Side-chain swaps in a nanobody against a cystatin-B-like protein

The starting design was a nanobody (VHH) modelled against a helix, a strand surface and nearby loops of a cystatin-B-like protein from Misgurnus anguillicaudatus.

Target sequence: MASNWSSEKEATPEIQEICNRMKPFAEGSVGLTFSVFIAKQYIFQFNEDTHKMKYSIRVQGQDYYIHLEVAKSPVEELKFINCLLPRTADDPLPHF

Starting nanobody: EVQLVESGGGLVQAGGSLRLSCVASGITFGDFGMAWYRQPPGNERDWVATIVDDETYYADSVKGRFTVSRDNAKNTLYLQMNSLEPEDTATYYCWDFFREIWGQGTLVTVSS

Folding the sequences together gives this model.
């Protein structure tokens, strides 16, 4: 049973490291290279049945914001789900 | 070298309480996510509790009896276990989601 999505949290060094790991996948998905890729805020959802963690992260790019969607579980590696752009700082982080 | 070391296990009577600790060495805890799992004798590891930032989640079998918490200044994750039952007998492990590492485990035995 999935929990509700969290309130917005300020990015931490761990969230930035997640973003760094997923950056090549995000670049590949949209055919772009991001010279600026700075995590700003995130929300998360923990699923109590599957123990899967989902993160929706607001990333600051050079000219626009990017919403990065990633997932992790104890038995699966960190996985890129989707990359949404262009976004503004005011666009709400997606639930997915 | 990064390690998680569990402690606080032991023999306790049913209805009793124990507090488990998981201490990290070689890293500083962040708010990303940590969990407790347990492995009853002869069985698979079962999820017990997860803490992410300041939000906590519990398996149905332990809700209302167990509390997960952490003290990032001490690099320590805690599991307070109250109203222990013989079915809680297991080796308890901590897990760090970000670094994907397990501790070595601490044995809890609950006698009737």
């Amino acid at each position: 049973m999935a929990s509700n999505w969290s309130s917005e949290k300020e990015a931490t060094p761990e969230i930035q490291e997640i973003c760094n790991r997923m950056k090549p996948f995000a670049e590949g998905s949209v055919g772009l290279t991001f010279s600026v890729f700075i995590a700003k805020q995130y929300i998360f959802q923990f699923n109590e049945d599957t123990h899967k963690m989902k993160y929706s992260i607001r990333v600051q790019g050079q000219d626009y914001y990017i919403h990065l969607e990633v997932a992790k579980s104890p038995v699966e590696e960190l996985k890129f789900i989707n990359c949404l752009l262009p976004r503004t700082a005011d666009d709400p982080l997606p639930h997915f | 070298e990064v390690q998680l070391v569990e402690s606080g296990g032991g023999l306790v009577q049913a209805g009793g309480s124990l507090r488990l600790s998981c201490v990290a060495s070689g890293i500083t805890f962040g708010d990303f996510g940590m969990a407790w799992y347990r492995q009853p004798p002869g069985n698979e590891r079962d999820w017990v509790a997860t803490i992410v930032d300041d939000e906590t989640y519990y398996a149905d079998s332990v809700k209302g009896r167990f509390t997960v918490s952490r003290d990032n200044a001490k690099n320590t994750l805690y599991l307070q276990m109250n109203s222990l039952e013989p079915e809680d007998t297991a080796t308890y492990y901590c897990w760090d989601f970000f670094r994907e590492i397990w501790g070595q485990g601490t044995l809890v035995t609950v006698s009737s």

All structures and effects on binding are a prediction model's plausible estimates, and none was measured. Residues are numbered sequentially along each chain, not by an antibody scheme.

In the binder, CDR1 F32 and CDR3 F98 lay against the target helix around E14. CDR2 and framework W47 covered the region around target F44 and F46, while binder D53 and D54 formed salt bridges with target K9. Binder Y37 and W95 rested on target P74, and binder E100 paired with target K72. Each variant was made from, and compared with, the best design so far.

1. The CDR3 swaps F97S and F98S ranked lower than the start and were dropped. F98 had rested on target E14 and E17, whereas S98 made only a backbone hydrogen bond to target R21. S97 settled against target M53 and K72, but two small polar side chains probably could not replace the surface of two rings.

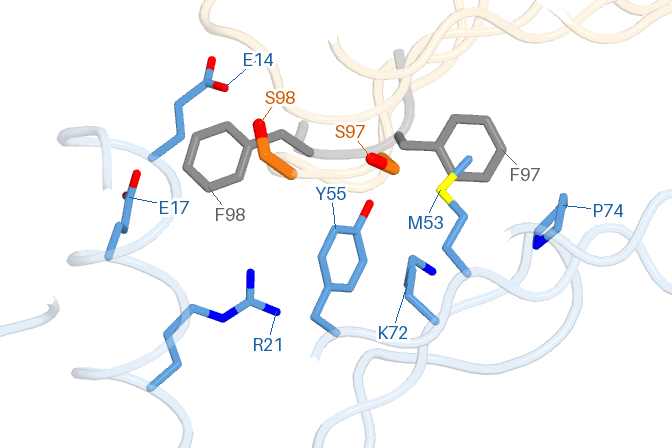
F97S and F98S near target E14, E17, R21, M53 and K72, with old side chains in gray, new ones in orange and target residues in blue. These views use one predicted model apiece and draw its polar contacts as dashes; some don't hold up in repeat predictions, and the text doesn't count them.

2. F32M in CDR1 with D53N in CDR2 left the ranking about unchanged, and the start was retained. Methionine, also hydrophobic, kept the ring's contacts with target E14, I15, I18 and Y55. N53 lost the salt bridge to target K9 but still lay against it and reached target F44.

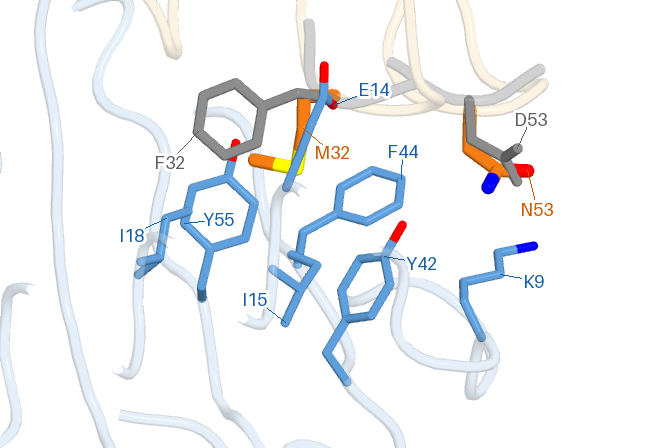
F32M and D53N with target K9, E14, I15, I18, F44 and Y55.

3. F97V with F98Q in CDR3 was computed to be unfavorable and was set aside. The swaps removed both rings, including the one on target E14 and E17. The variant could not be placed reliably, so no new contacts explained the result.

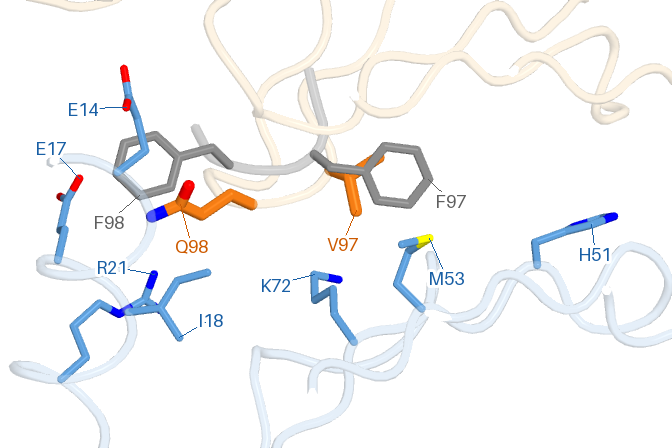
F97V and F98Q with target E14, E17, R21, M53 and K72.

4. The CDR2 variant E55D with Y57I ranked higher and became the best design so far. The shorter D55 stayed on target F44 and added a salt bridge to target K9, while I57 preserved the tyrosine's contacts with target S3, F46 and E48. Binder Y37 gained a hydrogen bond to target H51. The new polar pairings may have outweighed the approach of binder D60 to the like-charged target E48, though neither swap was tested alone.

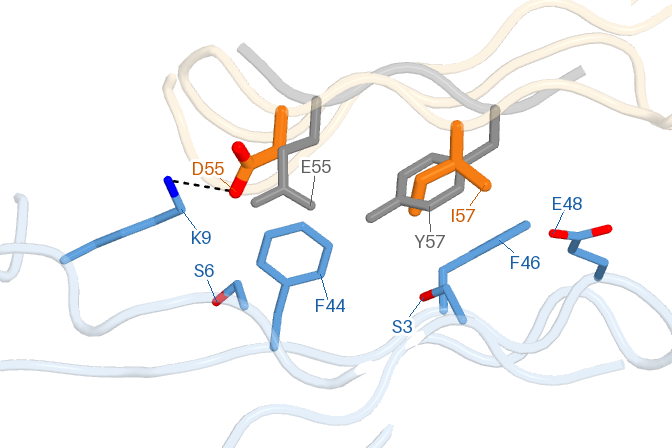
E55D and Y57I with target S3, K9, F44, F46 and E48.

5. With Y58F in CDR2 and F97L in CDR3, the design was expected to be a much weaker binder, and neither swap was kept. Y58 had only grazed target E48, while F97 by now rested on target M53 and P74. Losing the ring at 97 was a plausible cause, but the variant's placement was too uncertain to tell.

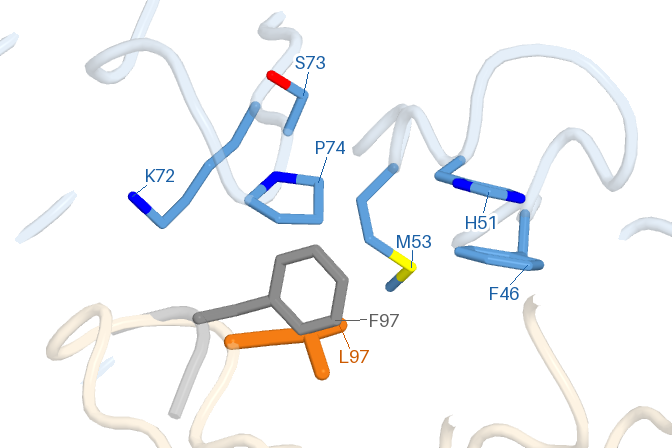
F97L with target F46, H51, M53, K72 and P74.

6. F32V in CDR1 with W95F in CDR3 was computed to be favorable, and both were carried forward. V32 kept the backbone hydrogen bonds to target E14 and Y55, while its packing narrowed to target E14 and I15. F95 covered target P74 as tryptophan had, and binder F97 gained contact with target F46. The smaller side chains may together have let the loops seat better.

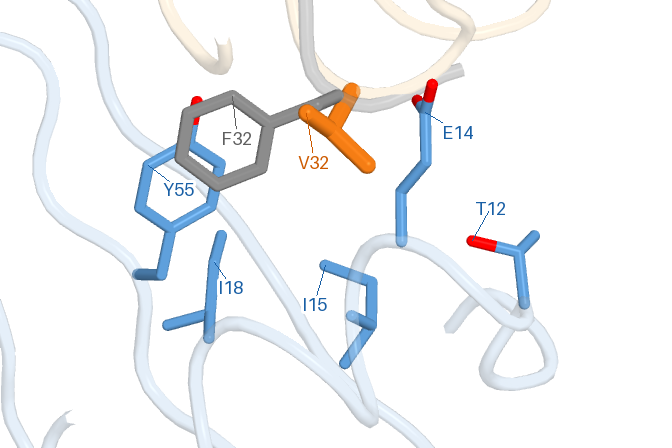
F32V with target T12, E14, I15, I18 and Y55.

7. The single CDR1 swap F29L ranked higher and joined the best design so far. Both side chains merely brushed target E14, so the benefit was probably indirect. In CDR3, F98 reached target L78 and R99 gained a salt bridge to target E17, although binder D96 came near the like-charged target E14.

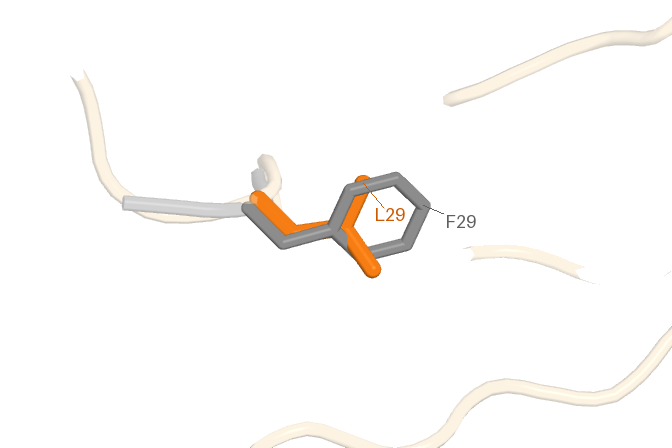
F29L, with no target residue near enough to be drawn.

8. D31H in CDR1 with V52T in CDR2 ranked far lower and was discarded. D31 had hydrogen-bonded to target T12 and made a backbone hydrogen bond to target E14, whereas H31 hardly met the target. The more polar T52 held target F44 but lost target M53, and binder R99 lost its salt bridge to target E14. Either swap could have been responsible.

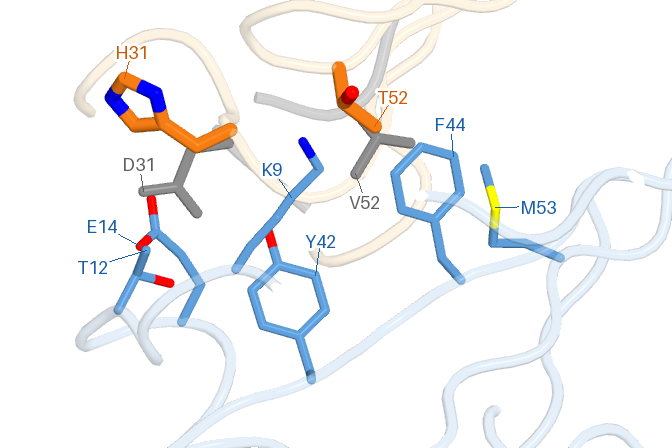
D31H and V52T with target T12, E14, Y42, F44 and M53.

9. G33A in CDR1 was computed to be unfavorable and was not kept. Glycine had lightly touched target M53 and Y55. Alanine made a backbone hydrogen bond to target E14, but binder D31 lost its bonds to target T12 and E14, suggesting that even an added methyl group rearranged the loop.

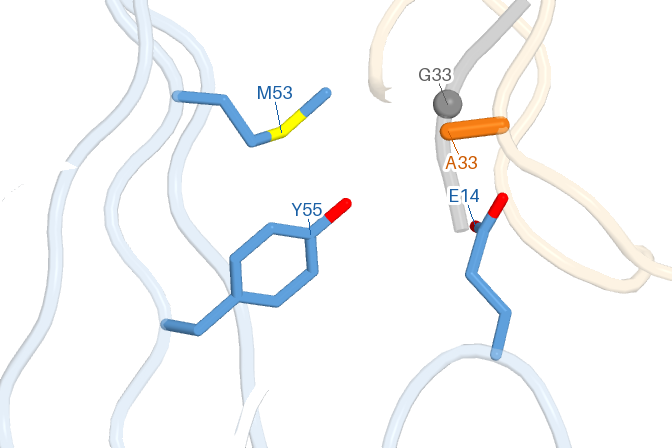
G33A with target E14, M53 and Y55.

10. G30L, also in CDR1, was expected to give a much weaker binder, so glycine stayed. Leucine lay against target E14, which glycine had only skimmed. However, binder D31 again lost its hydrogen bonds, and binder V32 lost a contact with target I18 that it made in the best design so far. The loop probably depended on glycine's small size or backbone freedom.

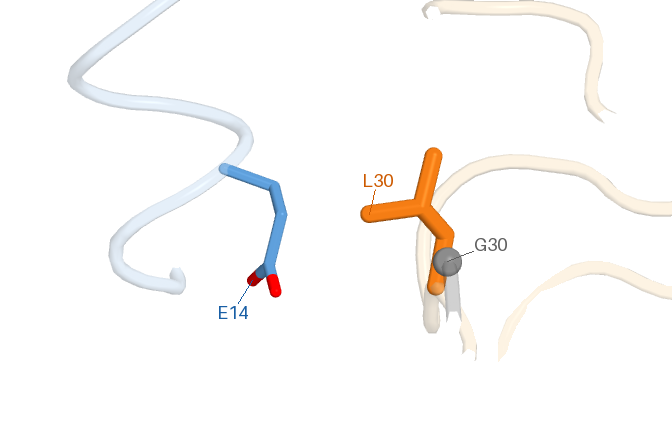
G30L beside target E14.

11. The CDR2 reversion I57Y, combined with F97M in CDR3, ranked lower and was dropped. M97 kept target M53 and gained target K72 but gave up the ring's contacts with target F46 and P74. Y57 added target F44, yet binder Y37 lost its hydrogen bond to target H51. That bond had appeared along with I57 in variant 4, hinting at a link between them.

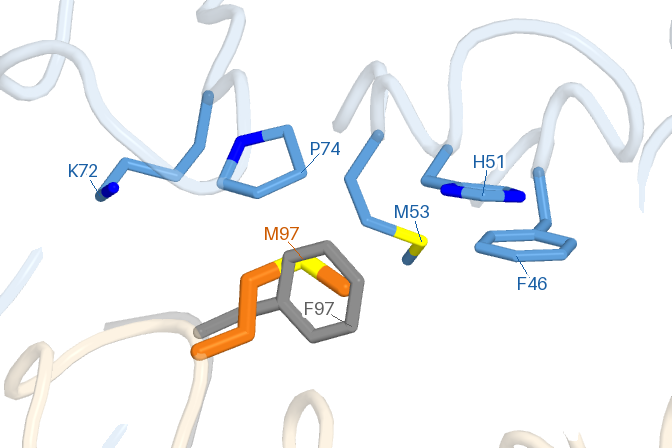
F97M with target F46, H51, M53, K72 and P74.

12. D55E in CDR2 with F98H in CDR3 was computed to be strongly unfavorable and was rejected. The nanobody shifted on the target. Position 55 left target K9 and F44 for S3 and N4, and position 98 left target E17, I18, R21 and L78 for Y42 and K72. Binder D31 also lost its hydrogen bonds, and the new contacts apparently did not compensate.

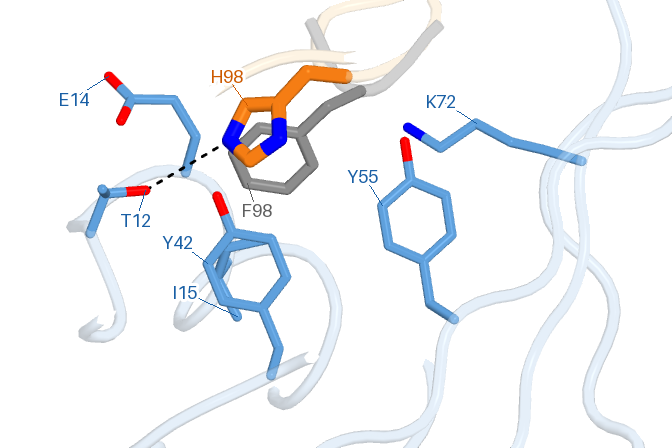
F98H, with the old binder overlaid on the new pose, near target T12, E14, Y42, Y55 and K72.

13. A variant carrying D31V in CDR1 and F98N in CDR3 was expected to be a weaker binder and was not adopted. V31 retained the backbone bond to target E14 but had no polar side chain for target T12. N98 hydrogen-bonded to target E17 and R21 and still touched target I18, but lost target L78. Such hydrogen bonds compete with water and may have repaid little of what the two swaps removed.

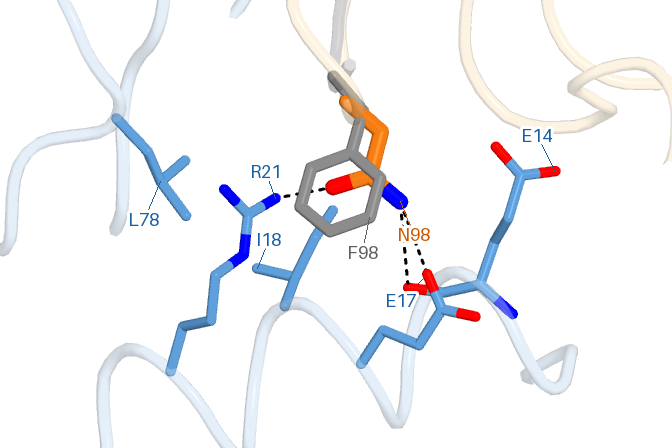
F98N with target E14, E17, I18, R21 and L78.

14. L29I in CDR1 with D54A in CDR2 was computed to be about neutral, leaving the best design so far in place. Neither new residue had a lasting target contact. L29 had been marginal to the interface, but D54 had formed a salt bridge with target K9. That bridge seemed dispensable, perhaps because binder D53 and D55 served the same lysine.

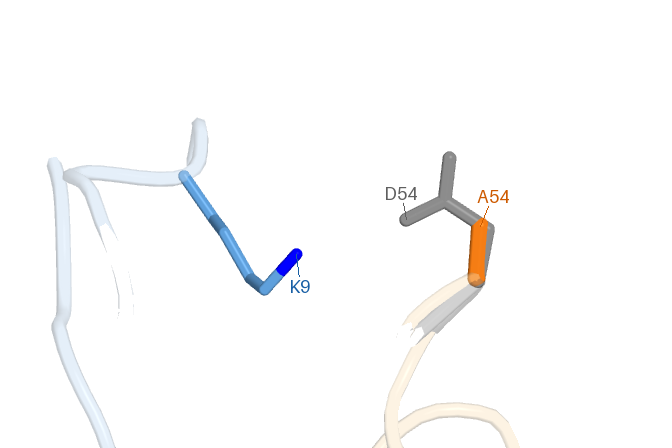
D54A beside target K9.

15. R99Y alone, in CDR3, ranked lower, so arginine was retained. R99 had formed salt bridges with target E14 and E17, whereas the neutral tyrosine only grazed E14. Binder F98 also lost target L78. Binder Y37 and W102 gained contact with target P74, but a positive charge facing the acidic helix appeared to be worth more.

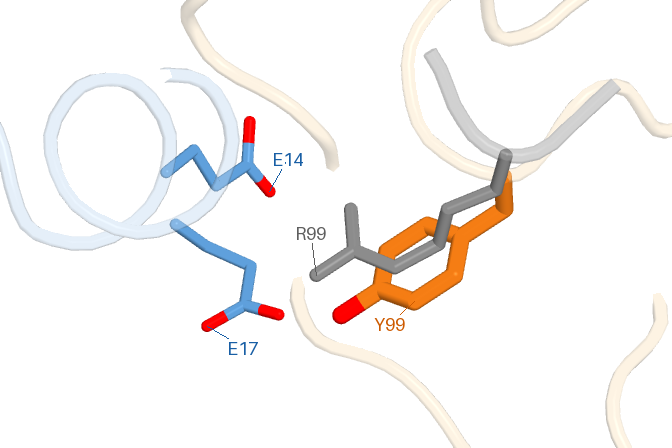
R99Y with target E14 and E17.

16. The CDR3 swap F95M ranked about level and was not carried forward. Methionine lay on target P74 just as phenylalanine had, suggesting that this contact needed nonpolar surface but not necessarily a ring.

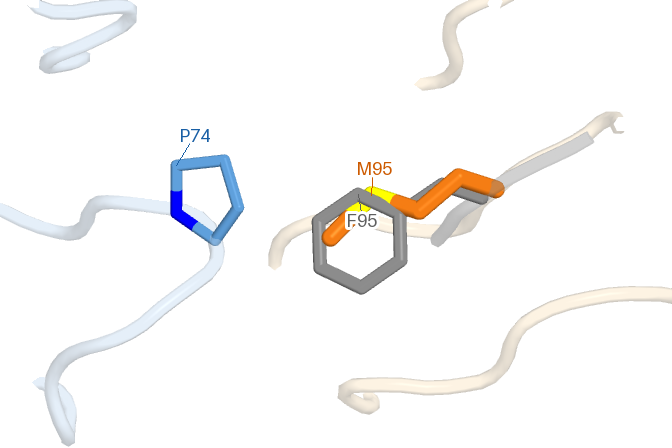
F95M beside target P74.

17. Together, the CDR1 swaps D31E and V32L were computed to be unfavorable and were dropped. E31 kept the charge and the backbone bond to target E14 but lost target T12, perhaps because it was too long. L32 added packing against target Y42 and Y55, so broader contact did not ensure a higher rank.

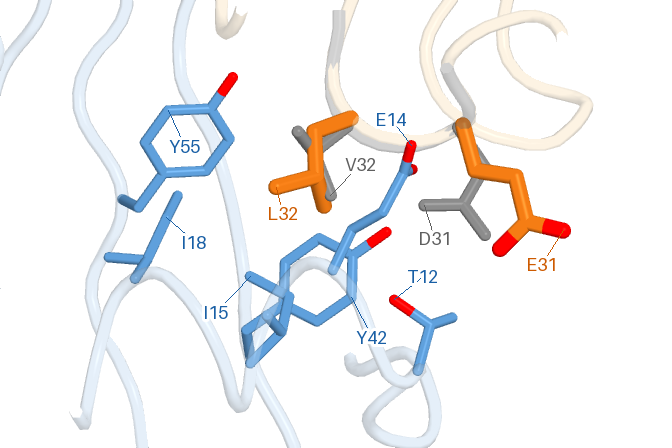
D31E and V32L with target T12, E14, I15, I18, Y42 and Y55.

18. L29K with D31Y, both in CDR1, was expected to give a far weaker binder and was discarded. K29 made a backbone hydrogen bond to target E14, which leucine had scarcely reached, but Y31 kept none of the aspartate's contacts. Binder F98 lost target L78 and binder R99 its bridge to target E17, reversing gains from variant 7. Either swap may have unsettled the loops.

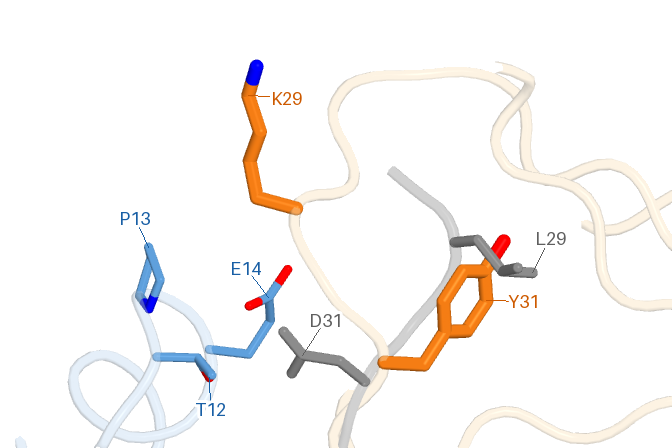
L29K and D31Y with target T12, P13 and E14.

The best design overall was variant 7, carrying F29L, F32V, E55D, Y57I and W95F. It ranked far higher than the start, and its interface was predicted with confidence.

Final nanobody: EVQLVESGGGLVQAGGSLRLSCVASGITLGDVGMAWYRQPPGNERDWVATIVDDDTIYADSVKGRFTVSRDNAKNTLYLQMNSLEPEDTATYYCFDFFREIWGQGTLVTVSS

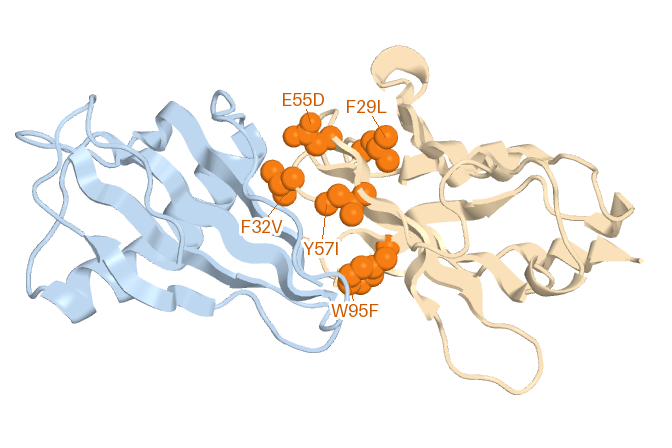
The whole final complex, with the target in pale blue, the binder in pale orange and side chains that differ from the start as orange spheres.

Along the target helix, the predictions favored a compact CDR1: leucine over phenylalanine at binder position 29, glycine at 30 and 33, aspartate at 31 to bond with target T12, and a modest hydrophobic residue such as valine at 32. In CDR3 they favored R99 opposite target E14 and E17, F98 against target E17, I18, R21 and L78, and F97 against target F46, M53 and P74. Phenylalanine or methionine served at binder position 95.

Across the target's strands, the favored design placed binder W47, T50, V52 and I57 over the patch formed by target F44, F46 and M53, with binder Y37 bonded to target H51. Acidic CDR2 residues, including the short D55, faced target K9, although not every one seemed necessary.

The predictions argued against enlarging binder G30 or G33, or exchanging the charge of R99 for a neutral ring, each shown by a single swap. They also argued against replacing binder D31, F97 or F98: every variant that did so ranked lower, although each carried a second swap.